# Side-chain swaps in a minibinder against a carboxymuconolactone decarboxylase-like domain-containing protein

The surface this binder covers is built mostly from helices and their adjoining loops. It mixes nonpolar side chains and exposed glycines with charged lysines and glutamates. The target is a carboxymuconolactone decarboxylase-like domain-containing protein, and the binder is a 64-residue minibinder.

Target sequence: MTDFTLHTTDTAPEEAKANLQAAEKKMGFLPNIFAKMAEAPTLLEAYLALDGIYAKTSLSPVEQQAALLAISADNHCAFCVAAHTGGIKKAGADDATVKDLRARTTPNDAKLAAVTRFARHLNAQRGWAEQAELDAFLEAGFTQQQVLELVIACALKTLSNYTNHVAGTPLNEELKPLAWEAPTS

Starting binder: NDDDDSDDAKGAAAYFLATLLFDNEDDIREYLKKYFGMSDEQVDYYARRVRGDDDFIESFRFIT

Predicted structure:
């Protein structure tokens, strides 16, 4: 049984310390996913860099978070669903939208319904998007640029969801009010 | 003091996080005292620091 270290800023490899310190300052606490990623400082660096790049996409902040939440729920990552619940609340989603996304059902807002449907499709098909799904996404008012920007969303959650699955990342105590359990079926 | 700037930023971020989780002052305060070890005076301080600071609110990143 492999037990991946849950690092602190003191125990982490030197190359990861600055990134852990910066994350703690920004969040108010050290997210356990970064404490686990710190074992491989290049993974932590890659995640933080890609997260910053994804924030610059042309998707709205709520669309950005909805895609990440939907992918994470489909990948059964409890940590990332909890974290993106916080993120989508910050982006201004209402409670009904949050409830639908966590339940993997369709939100009422047409744009959020379309972006999560396509993000889930893209993730499930490993990029082999069906033409009908591409058409539906574009007809909902999104662009070819945004199709490709959702590839970034899939990559970002591959880094985080896979880390949490491999390393057994526990949910931070600070995030317990947002806890989520993956469906059994 | 200048050495407290990092701790001050962490406290402000924690307060803002609490406002995302709860919609009333009593629940926000209880959460911050339980999970961040804040005193009532610290909660009051960070409430004032964050209140109406649109630059901080807009710049906050929920990174995970």
């Amino acid at each position: 049984m492999t037990d991946f270290t849950l690092h602190t800023t003191d125990t982490a490899p030197e190359e990861a310390k600055a990134n852990l310190q910066a994350a703690e300052k920004k969040m108010g606490f050290l997210p356990n996913i970064f404490a686990k990623m710190a074992e491989a400082p290049t993974l932590l660096e890659a995640y933080l860099a890609l997260d910053g790049i994804y924030a610059k996409t042309s998707l709205s902040p709520v669309e950005q978070q909805a895609a990440l939440l939907a992918i994470s729920a489909d990948n059964h990552c409890a940590f990332c669903v909890a974290a993106h619940t916080g993120g989508i609340k910050k982006a201004g989603a209402d409670d009904a939208t949050v409830k639908d996304l966590r339940a993997r059902t369709t939100p009422n807002d047409a744009k959020l319904a379309a972006v999560t449907r396509f993000a889930r499709h893209l993730n499930a098909q490993r990029g082999w998007a069906e033409q009908a799904e591409l058409d539906a996404f574009l007809e909902a008012g999104f662009t070819q640029q945004q199709v490709l920007e959702l590839v970034i969303a899939c990559a970002l959650k591959t880094l985080s969801n896979y880390t949490n699955h491999v390393a057994g990342t526990p949910l931070n105590e600070e995030l317990k009010p947002l806890a989520w359990e993956a469906p059994t079926s | 003091n200048d050495d407290d700037d990092s701790d001050d930023a962490k406290g402000a971020a924690a307060y803002f996080l609490a406002t995302l989780l709860f919609d009333n002052e009593d629940d926000i305060r209880e959460y911050l005292k339980k999970y961040f070890g804040m005193s009532d005076e610290q909660v009051d301080y960070y409430a004032r620091r964050v209140r109406g600071d649109d630059d901080f609110i807009e710049s906050f990143r929920f990174i995970t």

At the start, the binder's first helix touches the target around Glu24 to Phe29 and reaches Lys90, Pro177 and Leu178. Its second helix meets target Glu173 and Glu174, while its C-terminal tail lies near target Met27 and Ala83.

All structures and binding effects here are predicted by computation, and none is measured in a lab. Each trial makes its swaps on the current lead, the best design so far, and is judged against it.

## Trial 1: D2N/L21I/T64I

The predicted effect of D2N/L21I/T64I is positive, and this becomes the current lead. At the binder's C-terminus, Thr64 rests against target Ala83. Ile64 also reaches target Met27, Pro31, Phe34 and Phe79, while keeping the backbone hydrogen bonds to Tyr47 and Lys157.

In the first helix, position 2 has no lasting target contact either way, and Ile21 meets target Pro177 and Leu178 as leucine does. Better filling of a greasy pocket by Ile64 is the likeliest explanation, though that swap is not tested alone.

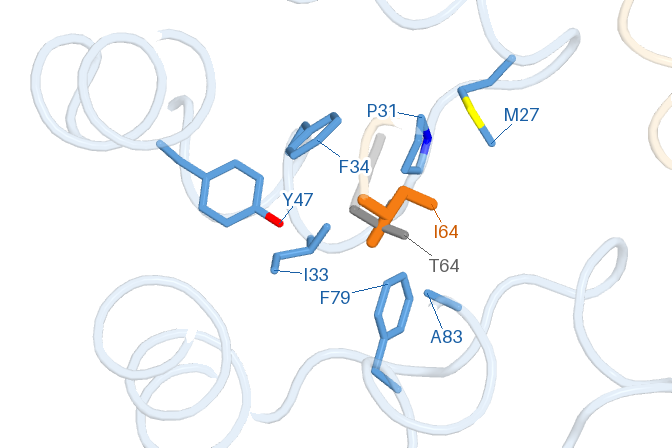
T64I near target Met27, Phe34, Phe79 and Ala83, with the old side chain gray, the new one orange and target residues blue. These views use one predicted model apiece and draw its polar contacts as dashes; a bond that most other predictions lack is treated as absent in the text.

## Trial 2: Y31W/F60K

Y31W/F60K has a strongly negative predicted effect. In the current lead, second-helix Tyr31 hydrogen bonds to the backbone of target Glu174 and leans on Pro177, while Phe60 in the tail lies against target Lys90. The variant cannot be placed reliably, so its contacts are unknown. Losing the tyrosine hydroxyl could hurt, as could putting one lysine beside another.

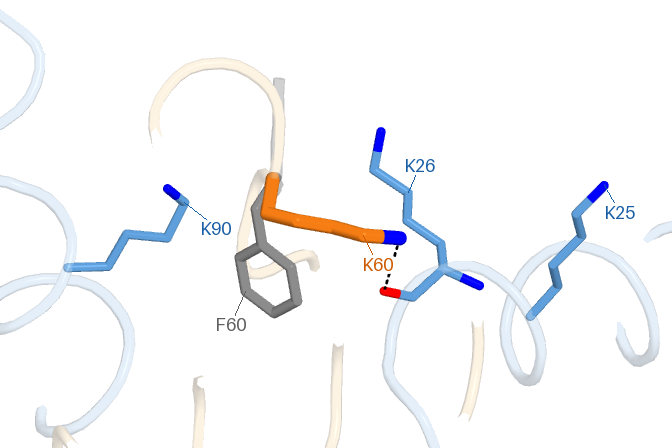
F60K with target Lys25, Lys26 and Lys90.

## Trial 3: Y31W/Y35F

For Y31W/Y35F, both in the second helix, the predicted effect is negative. Binder Phe35 keeps the tyrosine's contact with target Glu173. Trp31 still touches target Glu174, but loses the hydrogen bond to its backbone and the contact with Pro177. That points toward position 31, where the larger ring probably cannot reproduce tyrosine's geometry.

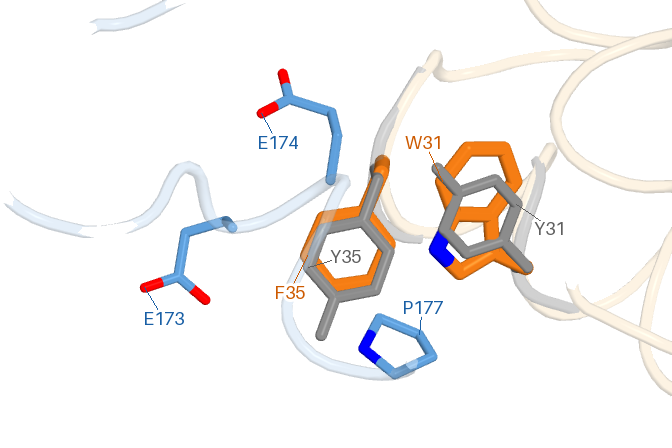
Y31W/Y35F beside target Glu173, Glu174 and Pro177.

## Trial 4: A13S/L20I

A13S/L20I gives a positive predicted effect, and both first-helix swaps carry forward. Binder Ser13 keeps alanine's contact with target Met27 and adds hydrogen bonds to the backbone of Lys25 and Lys26. Where Leu20 meets only target Lys90, Ile20 also covers Gly86 and Lys89. A small hydroxyl suits exposed backbone and a branched hydrocarbon suits lysine stems, so either swap could be responsible.

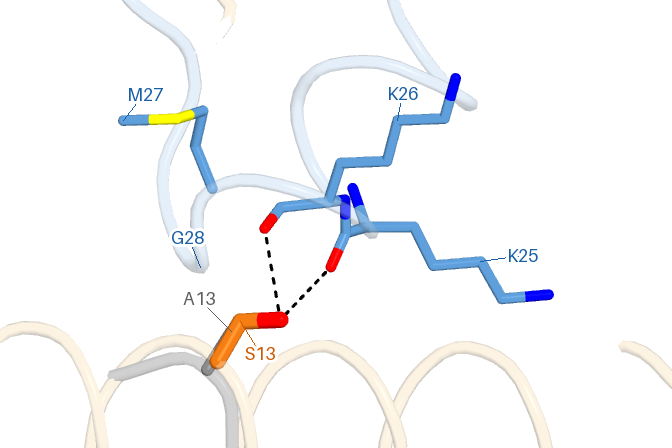
A13S beside target Lys25, Lys26, Met27 and Gly28.

## Trial 5: K10I/S13A

With K10I/S13A the predicted effect is neutral, so the current lead stays. Ile10, in the first helix, gives up lysine's salt bridge to target Glu24 but lies against Glu24, Lys25 and Gly28. Binder Ala13 loses serine's hydrogen bonds, while binder Ser6 gains one to target Lys25. The gains and losses may cancel, or these polar contacts may be worth little.

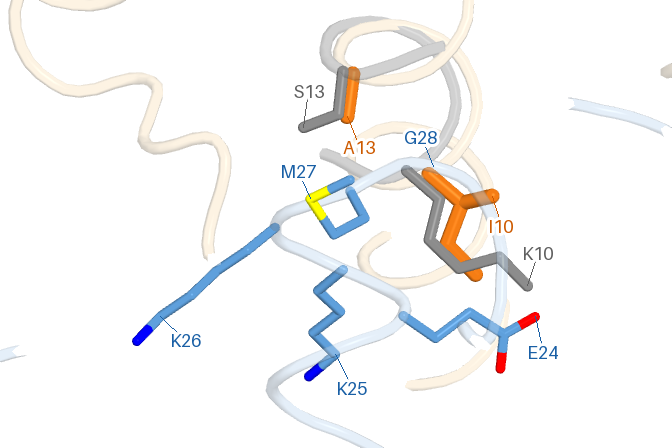
K10I/S13A along target Glu24 through Gly28.

## Trial 6: Y35K/F60W/I64L

The predicted effect of Y35K/F60W/I64L is strongly negative. These swaps alter the binder's contacts with target Glu173 and Glu174 (from Tyr35), Lys90 (from Phe60) and the nonpolar pocket (from Ile64). No trustworthy bound arrangement emerges, so the contacts cannot tell us which change does the damage.

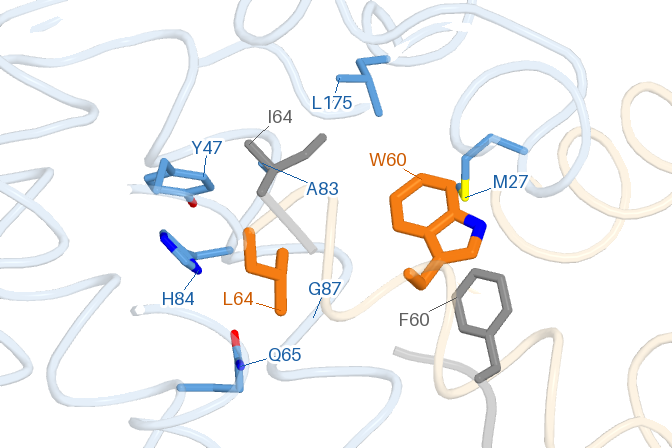
I64L and F60W with target residues including Met27, Tyr47, Ala83 and Leu175.

## Trial 7: F60Q/F62N

F60Q/F62N has a negative predicted effect. In the current lead's tail, Phe62 covers target Met27, Ala83, Gly86 and Gly87, whereas Asn62 only grazes target Ala55. Gln60 merely brushes target Lys26 and Lys90, without the earlier backbone hydrogen bond.

The neighbors suffer too: binder Arg61 loses its salt bridge and hydrogen bond to target Asp51, and binder Ile63 leaves target Ala23. Polar amides seem unable to hold the tail in place as the rings do.

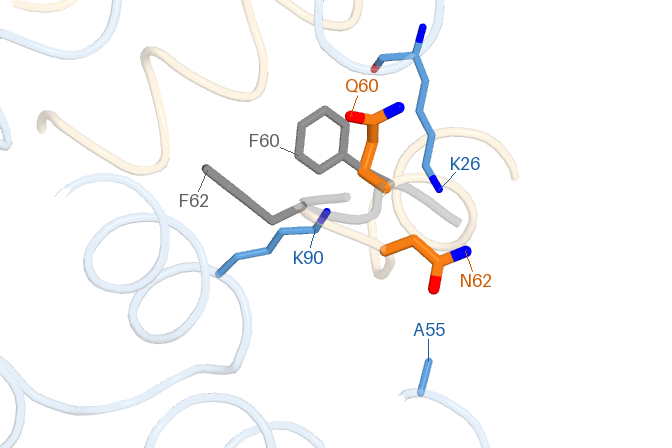
F60Q/F62N near target Lys26, Ala55 and Lys90, with the old binder overlaid on the new pose.

## Trial 8: K10R/F62Y

K10R/F62Y comes out negative in predicted effect. Binder Arg10 still touches target Glu24 but lacks the salt bridge. Tyr62 keeps phenylalanine's contacts and adds a hydrogen bond to the backbone of target Ala83, and binder Phe36 picks up target Gly28. The lost salt bridge is an incomplete explanation, since trial 5 tolerates that loss. Burying the new hydroxyl may cost more than its bond returns.

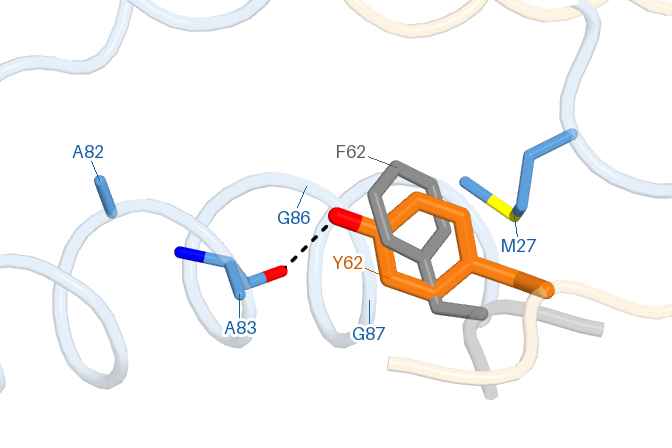
F62Y with target Met27, Ala83, Gly86 and Gly87.

## Trial 9: F16E

F16E makes essentially no predicted difference and is not kept. In the first helix, a ring lying against target Lys90 gives way to a glutamate that forms a salt bridge with it. Binder Phe60 meanwhile loses its backbone hydrogen bond to that lysine and gains contact with target Met27. Lysine has a greasy stem and a charged tip, which may be why either partner serves.

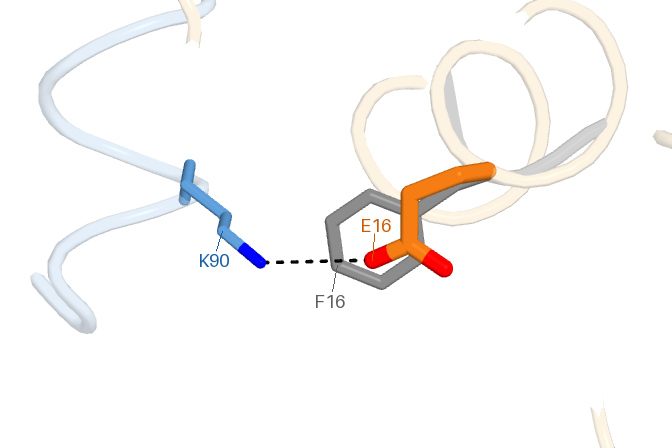
F16E beside target Lys90.

## Trial 10: I57V/F62N

For I57V/F62N, the predicted effect is large and negative. Binder Ile57, in the fourth helix, only skims target Lys90, and Val57 has no persistent contact. Asn62 again abandons the target patch around Gly86 and Gly87. Binder Arg61 lets go of target Asp51, and binder Ile64 loses its backbone hydrogen bond to target Tyr47. The echo of trial 7 suggests that F62N unseats the tail, although neither trial isolates it.

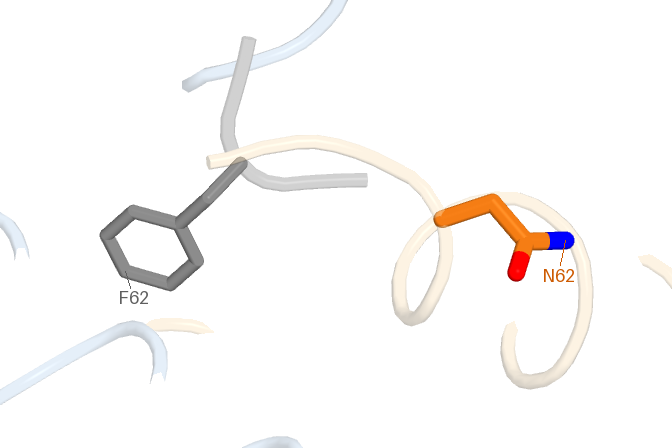
F62N, with the old binder superimposed on the new pose.

## Trial 11: A14W/Y31N

A14W/Y31N produces a strongly negative predicted effect. First-helix Ala14 hardly reaches target Met27 and Gly28, while Trp14 sits on Gly28 and hydrogen bonds to its backbone. However, binder Ala9 loses its contact with target Lys25, and binder Ser13 loses its hold on Lys25 and Met27, as though the bulk shifts the helix. Binder Asn31 also forfeits the hydrogen bond to target Glu174 and scarcely reaches Pro177.

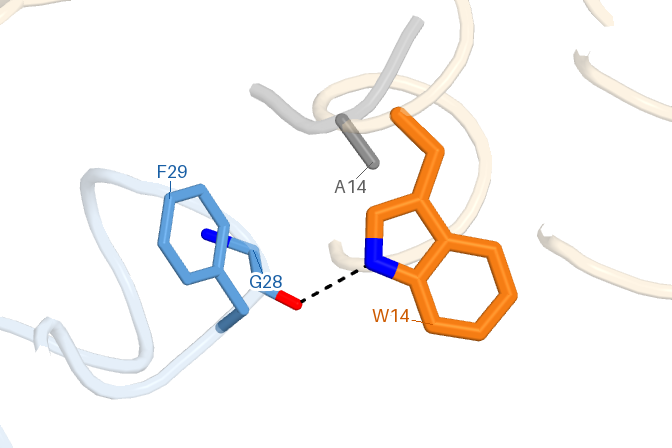
A14W next to target Gly28 and Phe29.

## Trial 12: F62I

The predicted effect of F62I is positive, making this the current lead. Binder Ile62 covers target Met27, Gly86 and Gly87, though the Ala83 contact drops out in this model. Binder Glu58 gains a backbone hydrogen bond to target Lys90, while binder Arg61 loses its hydrogen bond to the backbone of target Asp51.

Here the credit belongs to a single swap. A compact nonpolar side chain plausibly lets the tail settle better against this glycine-rich stretch of helix.

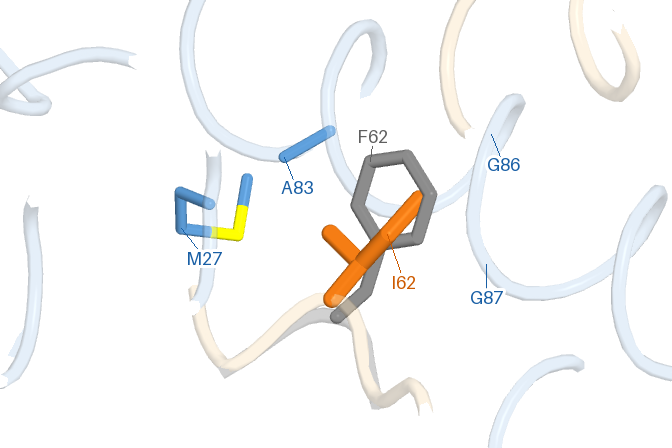
F62I with target Met27, Ala83, Gly86 and Gly87.

## Trial 13: S6D/I64M

S6D/I64M has a positive predicted effect, and both swaps join the current lead. In the first helix, Ser6 makes only glancing contact with target Lys25, whereas Asp6 forms a salt bridge. Binder Met64 retains all of isoleucine's contacts and extends to target Ile33 and Leu175. Charge pairing and a longer, flexible pocket filler are both plausible contributors, and this trial cannot separate them.

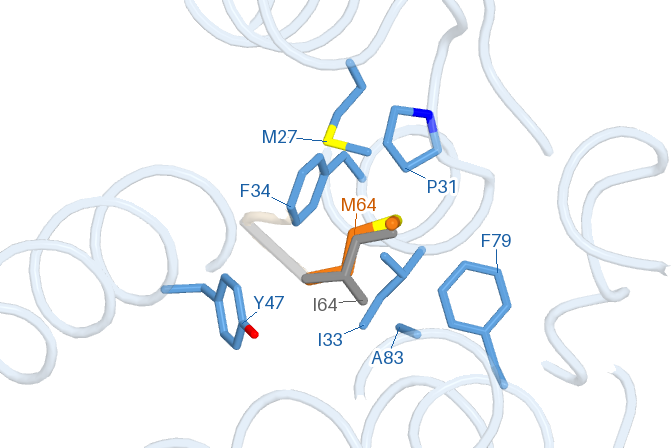
I64M among target Met27, Pro31, Ile33, Phe34, Tyr47, Phe79 and Ala83.

## Trial 14: I21M/E58W/F60W

With I21M/E58W/F60W, the predicted effect is strongly negative. Binder Met21 adds target Leu175 to Pro177 and Leu178. Both tryptophans keep their backbone hydrogen bonds to target Lys90, and Trp60 also lies against target Met27 and Lys90 and bonds to the Lys26 backbone. Binder Met64 loses target Ile33, but the contacts do not explain so large a drop. A busier interface is not necessarily a better one.

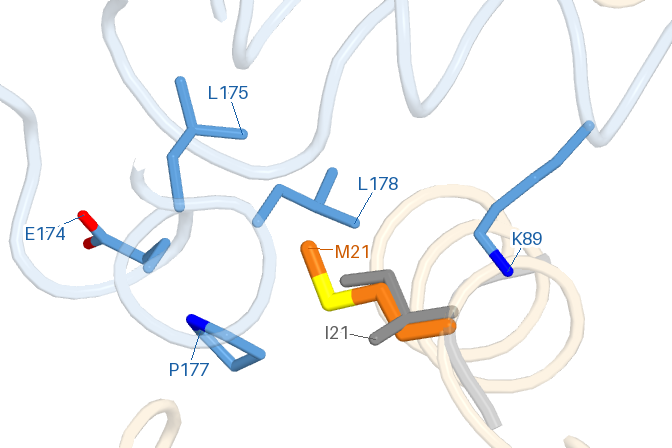
I21M near target Leu175, Pro177 and Leu178.

## Trial 15: A14G/L17A

A14G/L17A has a large negative predicted effect. In the current lead, Leu17 rests on target Phe29 and Ala14 sits at the edge of target Met27 and Gly28. The variant yields no dependable complex. Shortening leucine removes nonpolar surface and glycine tends to destabilize helices, so either could undermine the first helix.

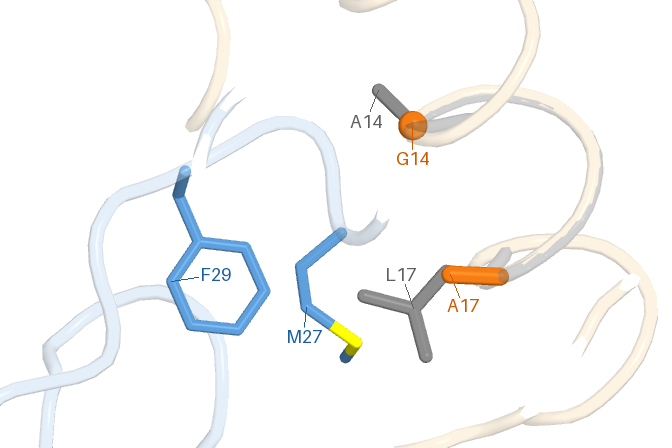
A14G/L17A with target Met27 and Phe29.

## Trial 16: F36Y

The predicted effect of F36Y is neutral, and the current lead stands. Second-helix Phe36 touches target Phe29 and Glu174. Tyr36 keeps Glu174 but trades Phe29 for Gly28, hydrogen bonding to its backbone. Binder Met64 picks up target Phe29 and binder Lys10 picks up target Gly28, so this looks like an even exchange.

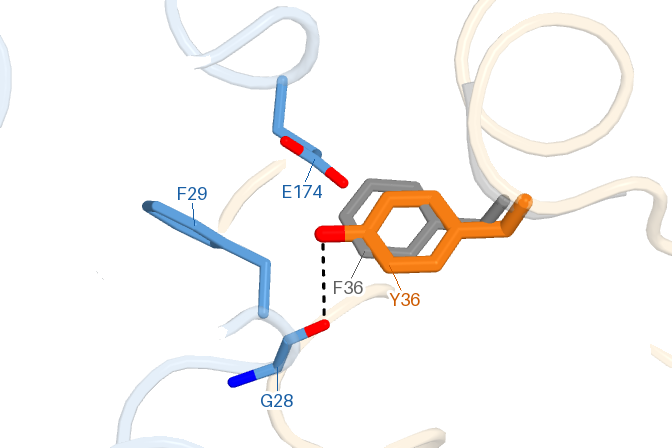
F36Y beside target Gly28, Phe29 and Glu174.

## What this target wants from a binder

The best design overall comes from trial 13 and carries D2N/S6D/A13S/L20I/L21I/F62I/T64M. It is predicted to be far better than the start, with a confidently modelled interface.

Final binder: NNDDDDDDAKGASAYFLATIIFDNEDDIREYLKKYFGMSDEQVDYYARRVRGDDDFIESFRIIM

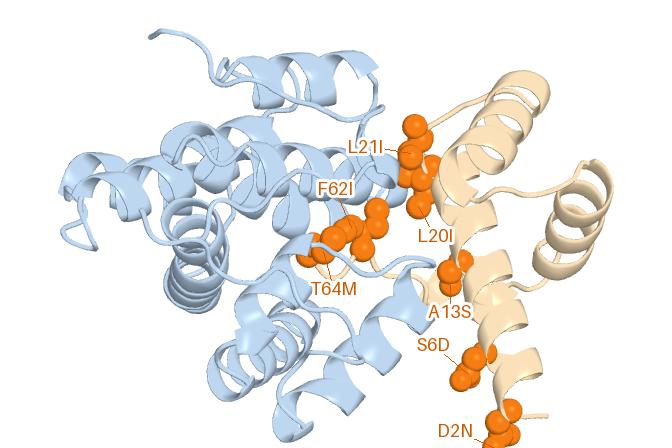
The final complex, with the target pale blue, the binder pale orange and side chains that differ from the start as orange spheres.

The predictions favor a tail anchored by nonpolar side chains. That means methionine at binder position 64, reaching the target pocket around Ile33, Phe34 and Phe79, and isoleucine at 62, over target Gly86 and Gly87. The tail's backbone stays hydrogen bonded to target Tyr47, Lys90 and Lys157.

Along the binder's helices, they favor small residues at 13 and 14, aliphatic ones at 17, 20 and 21, an acid at 6 facing target Lys25, and tyrosine at 31 reaching the backbone of target Glu174. Most of these preferences are inferred from combined swaps. Binder position 16 accepts phenylalanine or glutamate, and 36 accepts phenylalanine or tyrosine.

The predictions disfavor designs that put a polar group at binder position 62, replace Tyr31 or Phe60, or trim Ala14 and Leu17 together. Every variant with an added tryptophan also fares worse, even when it makes new contacts.